# Editing a helical minibinder against a STAS/SEC14 domain-containing protein

The target was a STAS/SEC14 domain-containing protein from Micrococcaceae, or possibly one domain of it: MTAAARETGRPVPEFPGESGERQTCEGGIQVWLEAPGVMRVKLPELAEVAGRHAAAAADLVRTLSKGQTFPLLLDLTRVKSVSRQARSVYGHPTVVSAYALLGDGPVDRVLAHYFLGDSPEGLPAKFFESEADALHWLGTVCDEP

The starting design was a minibinder of 70 residues: SVEEEIIALLKRIAVAGPGERKKLSARIIRIIIEEEMSDEEVQRLIRSIQDKDKRLGDILAYVVLDDLDQ

Co-folded model of the target and the binder:
Amino acid sequence: MTAAARETGRPVPEFPGESGERQTCEGGIQVWLEAPGVMRVKLPELAEVAGRHAAAAADLVRTLSKGQTFPLLLDLTRVKSVSRQARSVYGHPTVVSAYALLGDGPVDRVLAHYFLGDSPEGLPAKFFESEADALHWLGTVCDEP
Amino acid sequence: SVEEEIIALLKRIAVAGPGERKKLSARIIRIIIEEEMSDEEVQRLIRSIQDKDKRLGDILAYVVLDDLDQ
Repeated sequence: MTAAARETGRPVPEFPGESGERQTCEGGIQVWLEAPGVMRVKLPELAEVAGRHAAAAADLVRTLSKGQTFPLLLDLTRVKSVSRQARSVYGHPTVVSAYALLGDGPVDRVLAHYFLGDSPEGLPAKFFESEADALHWLGTVCDEP
Repeated sequence: SVEEEIIALLKRIAVAGPGERKKLSARIIRIIIEEEMSDEEVQRLIRSIQDKDKRLGDILAYVVLDDLDQ
């Protein structure tokens, strides 16, 4: 991650040198740790995401984080609906430093809003329509002490 | 139906000035609240309307977003 993460006493993200393989959990949700240190979660298009699917994804996020804290990029483009319990896909706040949600258009923004609810633990969270913009923002938010 | 009533209000919003839009938007939100629609039901309603008329679905999304931001 960044020098700011080390300075603030946050765990330094594990830097494996290359991205991990995408793992698929129940419901078709894909999770992987992408170099240089972004946790990626991709919801299937047109999926109705239930709590048990999101819980499986959250467990995988925690496992892949190996006790470190990473920014998380959640791609919910054209997902059909998310249950209130699907918020567990974030993992716990102790392993995520910020949430970027990726979608296309105002309808996906509504779903992102329901997904976030009240921002977990007051962590930075923002919706984007550009993956590049989301990744840039995650870098800047995690660099600020 | 509730969906048909909301579609009618959305059509009026599409051609209304700012003041009337606010009033009509509040009526839509009141319907959603009075119907005790769950988060999932609101999401499905927006998608259903978008499938019929993308513009109206997007307008409903903005109405809901404005309410959620309060």

The site had two parts. On one side, the target's helical residues Pro106, Val107, Val110, Leu111, His113 and Tyr114 formed a largely nonpolar surface. On the other lay a more polar region, comprising the Arg78 to Ser83 loop, the helical Arg84 and Arg87, and the loop residues Leu46 and Glu48. The binder's third helix spanned both parts, while its fourth lay along the nonpolar surface.

Every statement about binding here is a prediction based on a modelled interface score, with structures and outcomes alike computed rather than measured. Each design was made from, and compared with, the best one so far, called the working design.

## Design 1: p.Glu40Lys

The edit p.Glu40Lys gave a predicted loss. Glu40, on the binder's third helix, had rested against target Ser83, but the lysine variant could not be placed reliably. A positive charge may have been unwelcome so near target Arg84. The starting sequence remained the working design.

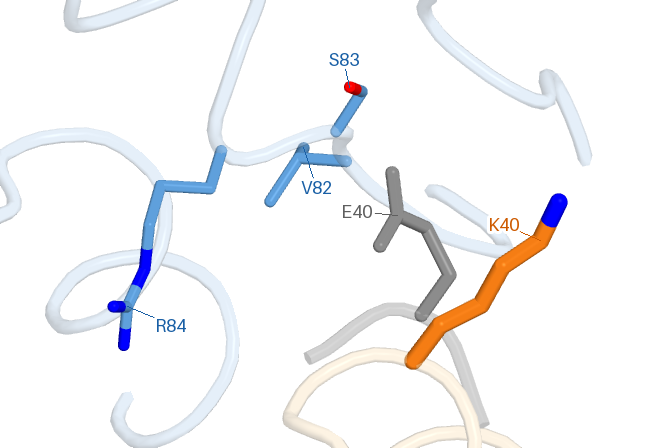
The p.Glu40Lys edit beside target Val82, Ser83 and Arg84, with the old side chain gray, the new one orange and target residues blue. Dashes in these pictures mark polar contacts in a single prediction; the text goes by what most predictions agree on, which may be fewer bonds.

## Design 2: p.Arg47Lys/p.Asp58Leu

With p.Arg47Lys/p.Asp58Leu, predicted affinity decreased sharply. Binder Arg47 had hydrogen-bonded to the backbone of target Val79, touched Val107 and formed a salt bridge with Asp108, while binder Asp58 lay against target Pro106. No trustworthy pose emerged. Lysine kept the charge but perhaps could not reproduce arginine's reach and hydrogen bonding, although the leucine could equally have been responsible.

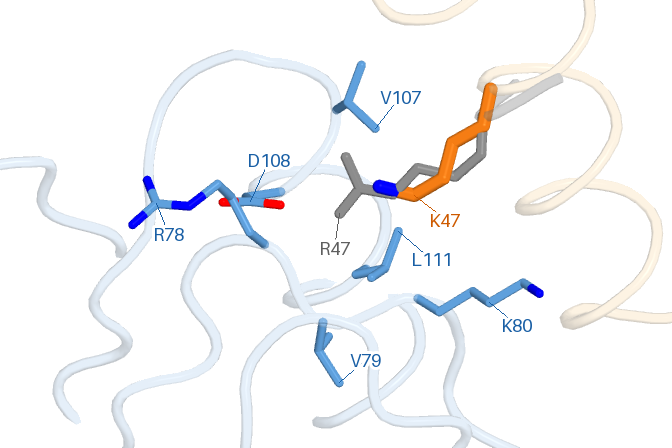
The p.Arg47Lys edit among target Arg78, Val79, Lys80, Val107, Asp108 and Leu111.

## Design 3: p.Asp58Glu/p.Tyr62Asp

The design carrying p.Asp58Glu/p.Tyr62Asp was far inferior by the score. Both original residues, on the binder's fourth helix, had contacted target Pro106, and the variant's placement was uncertain. Trading an aromatic ring for a carboxylate beside a nonpolar proline was plausibly costly, but that effect could not be separated from the lengthening of residue 58.

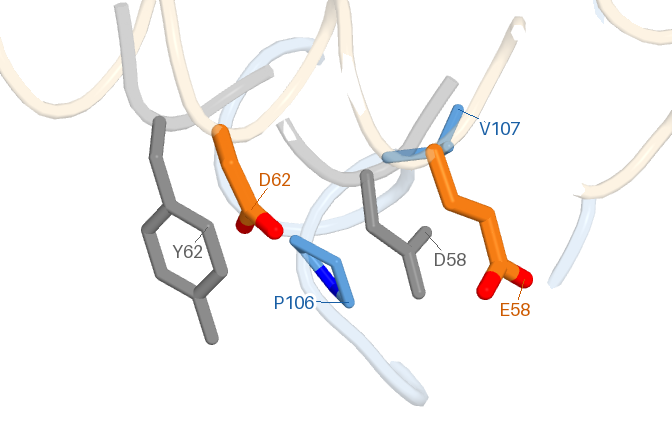
The p.Asp58Glu/p.Tyr62Asp edits with target Pro106 and Val107.

## Design 4: p.Gln50Arg/p.Val64Ala

A large predicted loss followed p.Gln50Arg/p.Val64Ala. Binder Gln50 had only grazed target Val107, and binder Val64 had been just as marginal against target Val110 and Tyr114. Such faint contacts did not explain the result, and the variant gave no dependable pose to examine.

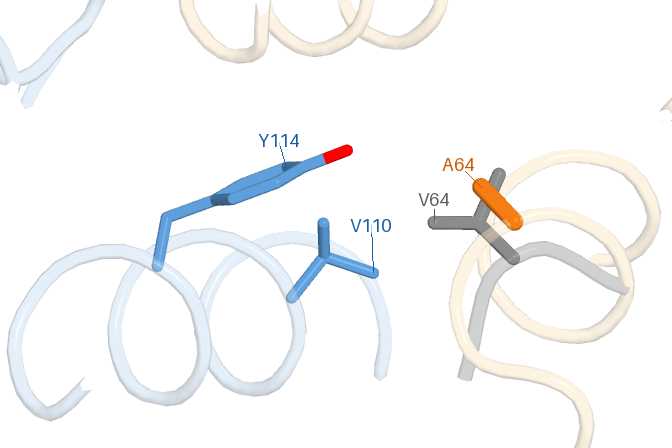
The p.Val64Ala edit, laid onto the earlier design's pose, near target Val110 and Tyr114.

## Design 5: p.Glu41Asp/p.Asp69Asn

The pair p.Glu41Asp/p.Asp69Asn left predicted affinity about the same. Binder residue 41 had no steady target contact in either form. The hydrogen bond from binder Asp69 to target His113 gave way to a glancing touch, while binder Leu65 picked up target Pro106. That hydrogen bond seemed dispensable, but the edits were not kept.

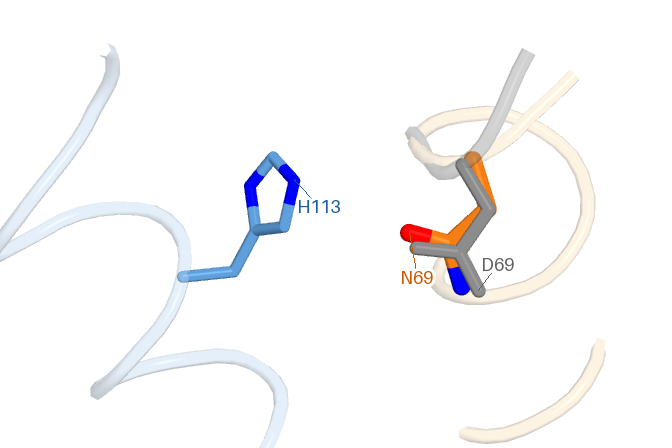
The p.Asp69Asn edit next to target His113.

## Design 6: p.Ala61Val

The modelled interaction got much weaker with p.Ala61Val. Ala61, on the binder's fourth helix, had nestled against target Pro106 and Val107. Valine suited that surface chemically, so size was the likely problem: its branched side chain may have held the helix away from the target. The variant's pose was too uncertain to confirm this.

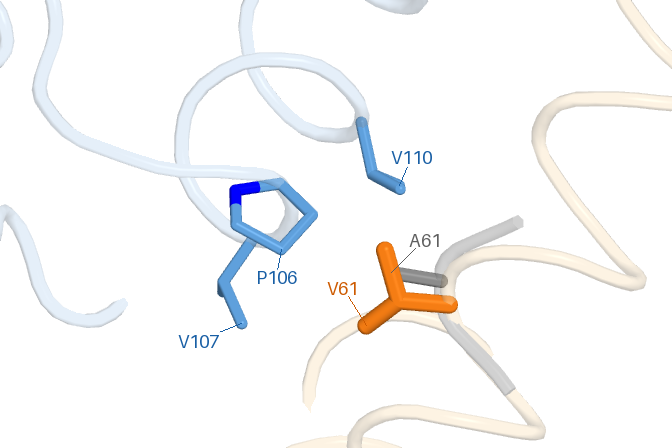
The p.Ala61Val edit facing target Pro106, Val107 and Val110.

## Design 7: p.Arg44Gln

Predicted affinity decreased with p.Arg44Gln. Arg44, on the binder's third helix, had formed a salt bridge with target Glu48, whereas the shorter, neutral glutamine found no lasting partner. New contacts from binder Val64 to target Val110 and from binder Leu65 to target Pro106 did not compensate, suggesting that the charge pair was useful.

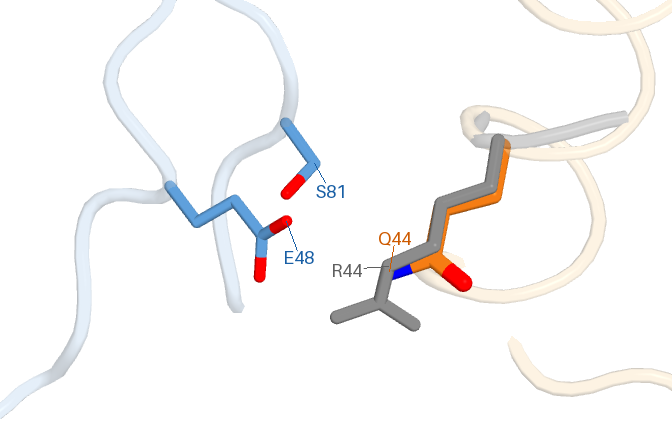
The p.Arg44Gln edit with target Glu48 and Ser81.

## Design 8: p.Tyr62Asn

The p.Tyr62Asn design was inferior by the score. Binder Tyr62 had leaned on target Pro106, which asparagine scarcely reached. Binder Arg44 also lost its salt bridge to target Glu48, and binder Asp69 its hydrogen bond to target His113. The cost may therefore have included a small shift of the whole binder.

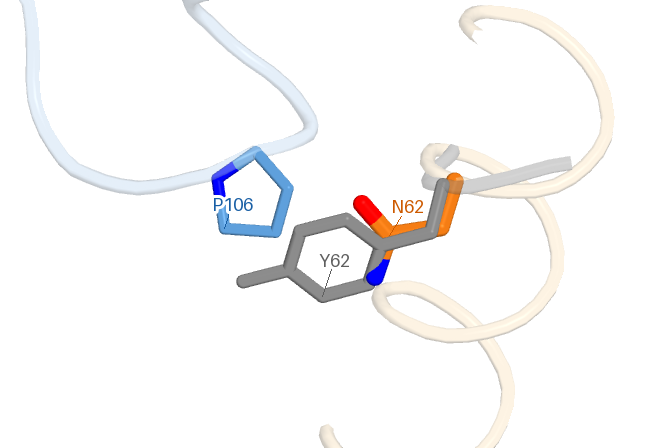
The p.Tyr62Asn edit beside target Pro106.

## Design 9: p.Asp39Ser/p.Leu65Lys

Together, p.Asp39Ser/p.Leu65Lys produced a large predicted loss. Binder Asp39 had paired with target Arg84 and touched Tyr114, and binder Leu65 had sat among target Arg109, Val110 and His113. The variant could not be positioned with confidence. Serine removed a favorable charge, and lysine brought a positive one to a nonpolar patch beside an arginine; either might have been enough.

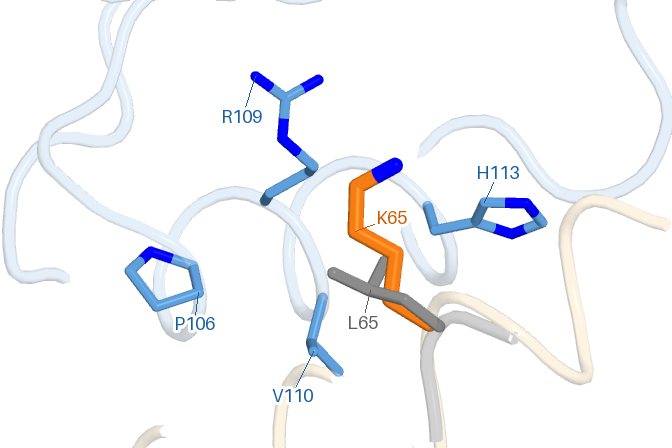
The p.Leu65Lys edit, laid onto the earlier design's pose, with target Pro106, Arg109, Val110 and His113.

## Design 10: p.Glu40Gln/p.Leu65Tyr

With p.Glu40Gln/p.Leu65Tyr, the modelled interaction got far weaker. Binder Glu40 had touched target Ser83, and binder Leu65 had occupied the patch around target Val110, but no reliable arrangement was found for their replacements. Tyrosine may have been too bulky there, though the glutamine's share was unknown. The working design was still the starting sequence.

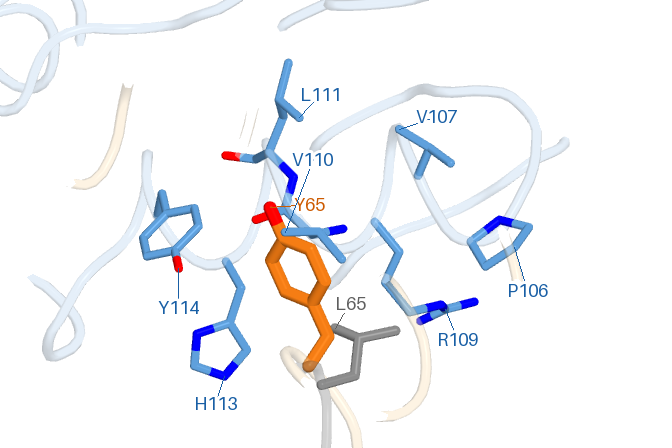
The p.Leu65Tyr edit, laid onto the earlier design's pose, with target residues including Arg109, Val110, His113 and Tyr114.

## Design 11: p.Asp39Glu/p.Arg47Phe

The pair p.Asp39Glu/p.Arg47Phe gave a large predicted gain. Binder residue 47 gave up its hydrogen bond, its salt bridge and its contact with target Val107, and the new ring settled against target Leu46, Arg78, Val79 and Lys80. The aliphatic stems of arginine and lysine can make good walls for an aromatic ring, so this loop was probably more hospitable to phenylalanine than its charges implied.

Binder Glu39 stayed against target Tyr114 and paired with Arg87 in place of Arg84. Elsewhere, binder Leu65 gained target Pro106, and binder Asp69 lost its bond to target His113. Neither edit could be credited alone, and both entered the working design.

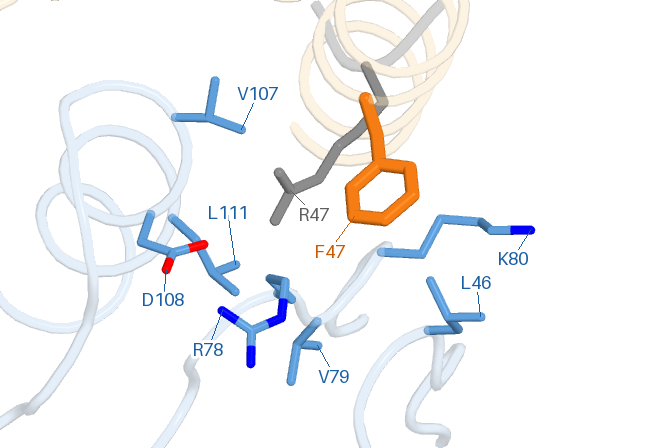
The p.Arg47Phe edit with target residues including Leu46, Arg78, Val79, Lys80 and Asp108.

## Design 12: p.Glu40Leu/p.Leu68Arg

Predicted affinity decreased greatly with p.Glu40Leu/p.Leu68Arg. Leu68, near the end of the binder's fourth helix, had lain against target His113 and Tyr114, and binder Glu40 against target Ser83. The variant had no convincing pose. Arginine may have covered those rings less well than leucine, but the change at 40 confounded that reading.

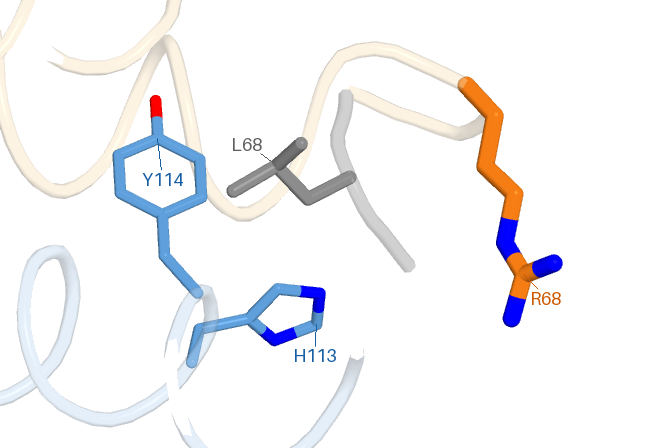
The p.Leu68Arg edit, laid onto the earlier design's pose, beside target His113 and Tyr114.

## Design 13: p.Glu39Trp/p.Gln43Val

The p.Glu39Trp/p.Gln43Val design was far inferior by the score. Both new binder residues still touched target Tyr114, but Trp39 lacked the salt bridge to target Arg87. Binder Val43 lost glutamine's contacts with target Ser81 and Leu111 and its hydrogen bond to the Val82 backbone, which a hydrocarbon side chain cannot make.

Binder Glu40 also left target Ser83, and binder Phe47 exchanged target Leu46 and Arg78 for Leu111. Removing both polar anchors apparently loosened the third helix from the loop.

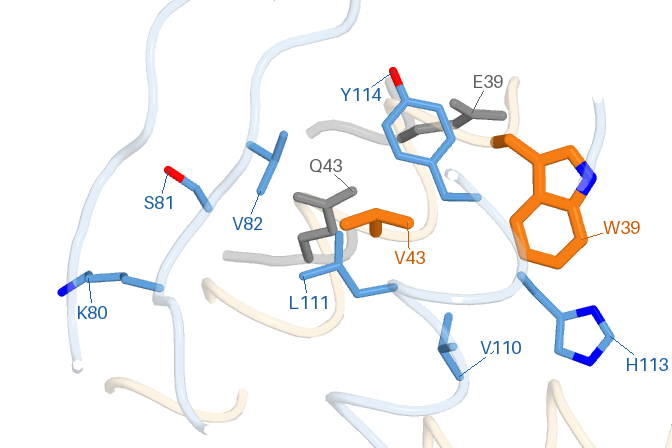
The p.Glu39Trp/p.Gln43Val edits with target residues including Ser81, Val82, Leu111 and Tyr114.

## Design 14: p.Leu60Ala

The modelled interaction got stronger with p.Leu60Ala. Neither leucine nor alanine at this position on the binder's fourth helix made steady contact with the target, so the contacts did not explain the result. An adjustment between the binder's own helices was one possibility. Ala60 was carried into the working design.

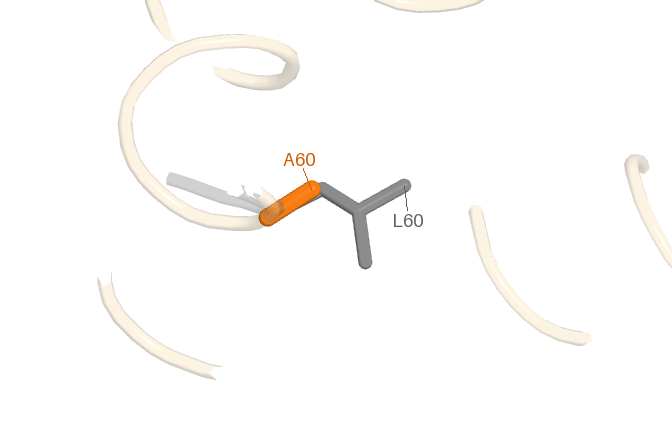
The p.Leu60Ala edit, with no target residue close enough to be drawn.

## Design 15: p.Tyr62Asn

Made in this newer background, p.Tyr62Asn left predicted affinity essentially unchanged. Binder Asn62 now maintained the contact with target Pro106, and no contacts were lost elsewhere, unlike in design 8. The value of the tyrosine thus seemed to depend on the rest of the binder. The working design retained Tyr62.

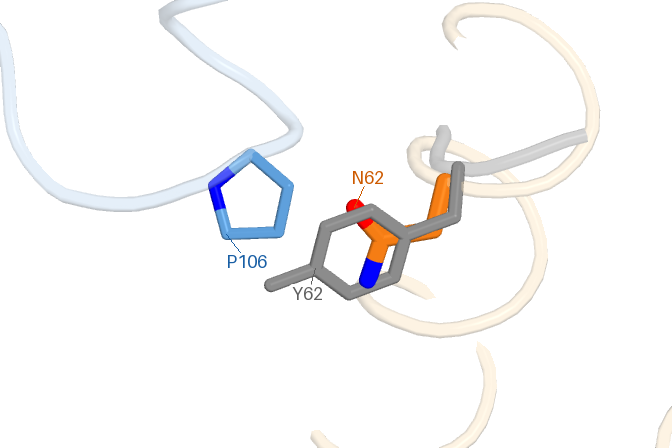
The p.Tyr62Asn edit and target Pro106.

## Design 16: p.Leu65Thr

The single edit p.Leu65Thr caused a large predicted loss. In the working design, binder Leu65 had contacted target Pro106, Arg109 and Val110; threonine kept Val110 and met His113 but lost the others. Being shorter and more polar, it probably buried this patch poorly. This made residue 65 a plausible contributor to the outcomes of designs 9 and 10.

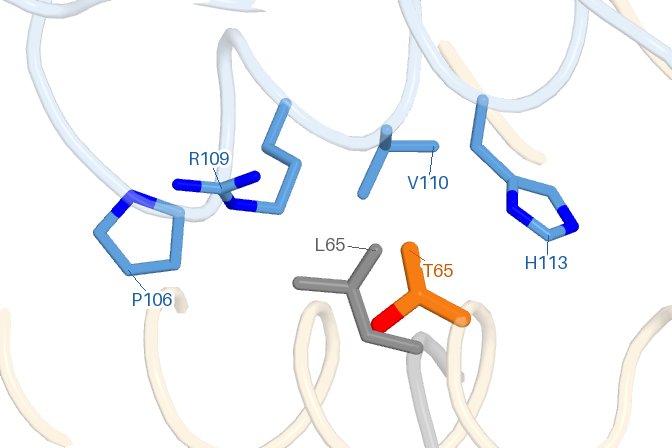
The p.Leu65Thr edit among target Pro106, Arg109, Val110 and His113.

## Design 17: p.Ser48Asp/p.Asp51Ile

With p.Ser48Asp/p.Asp51Ile, predicted affinity increased. Neither original residue on the binder's third helix had engaged the target consistently. Asp48 now formed a salt bridge with target Lys80, which binder Arg44 also came to touch, while Ile51 remained without a steady partner. The new charge pair was the most visible explanation, although an indirect effect of Ile51 could not be excluded. Both edits joined the working design.

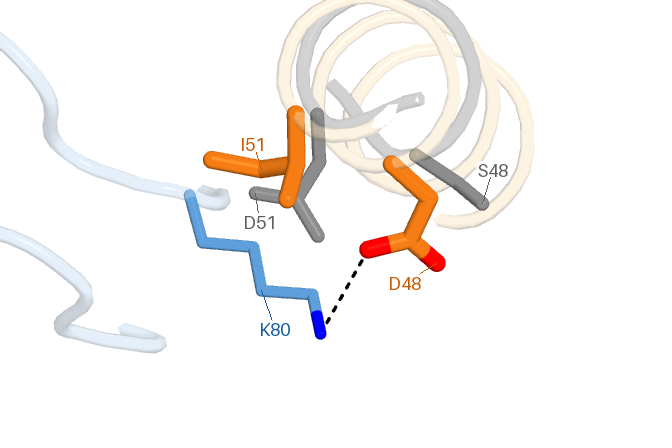
The p.Ser48Asp/p.Asp51Ile edits with target Lys80.

## Design 18: p.Glu39Arg/p.Glu40Pro

The modelled interaction got much weaker with p.Glu39Arg/p.Glu40Pro. Binder Glu39 had by now been pairing with both Arg84 and Arg87 of the target, and binder Glu40 still touched target Ser83. No reliable placement resulted. Arginine could have turned attraction into repulsion, and proline could have distorted the third helix.

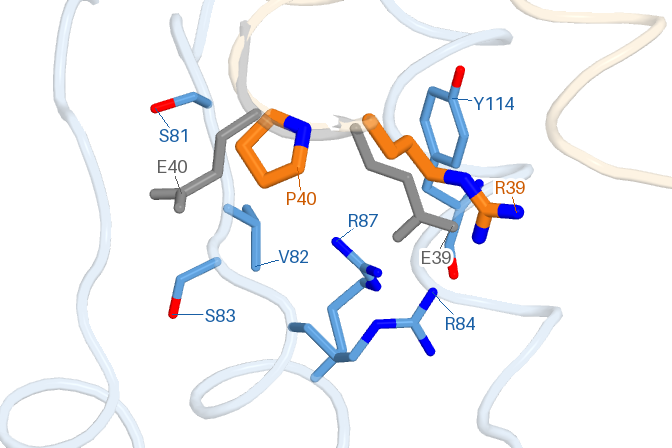
The p.Glu39Arg/p.Glu40Pro edits, laid onto the earlier design's pose, with target residues including Ser83, Arg84, Arg87 and Tyr114.

## Design 19: p.Glu40Val

The p.Glu40Val design was about level by the score. Valine preserved the contact with target Ser83, though binder Leu68 lost touch with target Tyr114. Position 40 apparently did not need an acid here, consistent with the lysine in design 1 having been penalized for its positive charge. The working design kept Glu40.

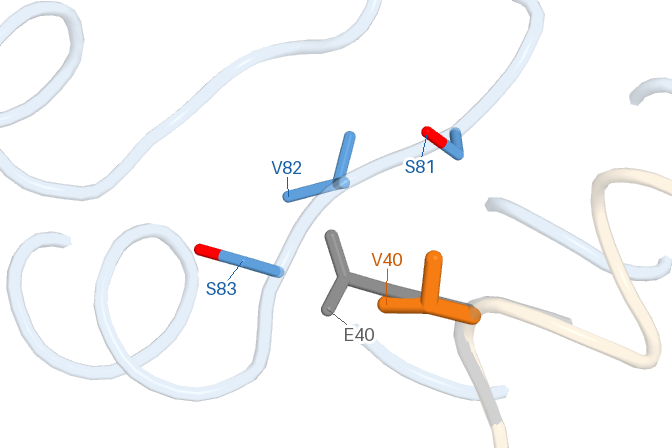
The p.Glu40Val edit beside target Ser81, Val82 and Ser83.

## The final design

The best design overall was design 17: SVEEEIIALLKRIAVAGPGERKKLSARIIRIIIEEEMSEEEVQRLIFDIQIKDKRLGDIAAYVVLDDLDQ

It carried p.Asp39Glu/p.Arg47Phe/p.Ser48Asp/p.Asp51Ile/p.Leu60Ala. It was far superior to the starting design by the score, and its interface was predicted with confidence.

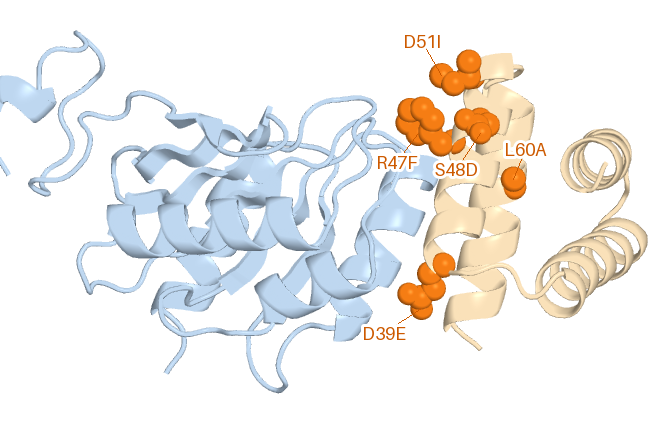
The whole final complex, with the target pale blue, the binder pale orange and the side chains that differ from the start as orange spheres.

## What this target wants from a binder

Along the binder's third helix, the predictions favored an aromatic ring set among complementary polar groups. Phe47 lay against target Leu46 and Arg78 to Lys80, Glu39 paired with target Arg84 and Arg87, Asp48 with target Lys80, and Arg44 with target Glu48. Binder Gln43 supplied a hydrogen bond to the target's Val82 backbone. Of these positions only 44 was edited alone, so the other preferences rested on paired edits. Binder Ile46, against target Val107 and Val110, was never varied.

Along the fourth helix, the predictions favored nonpolar side chains of closely fitting size: a small alanine at 61 against target Pro106 and Val107, leucine at 65 over target Val110 and, less certainly, leucine at 68 against target His113 and Tyr114. Alanine was also preferred to leucine at 60, without a contact to explain it. Binder positions 40, 41 and 69 tolerated some change, as did 62 in the later background.

The changes to avoid, by these predictions, were added bulk at 61, a short polar residue at 65, loss of the salt bridge at 44 and lysine at 40. The paired edits also cautioned against removing the acid at 39 or placing positive charge at 65 or 68.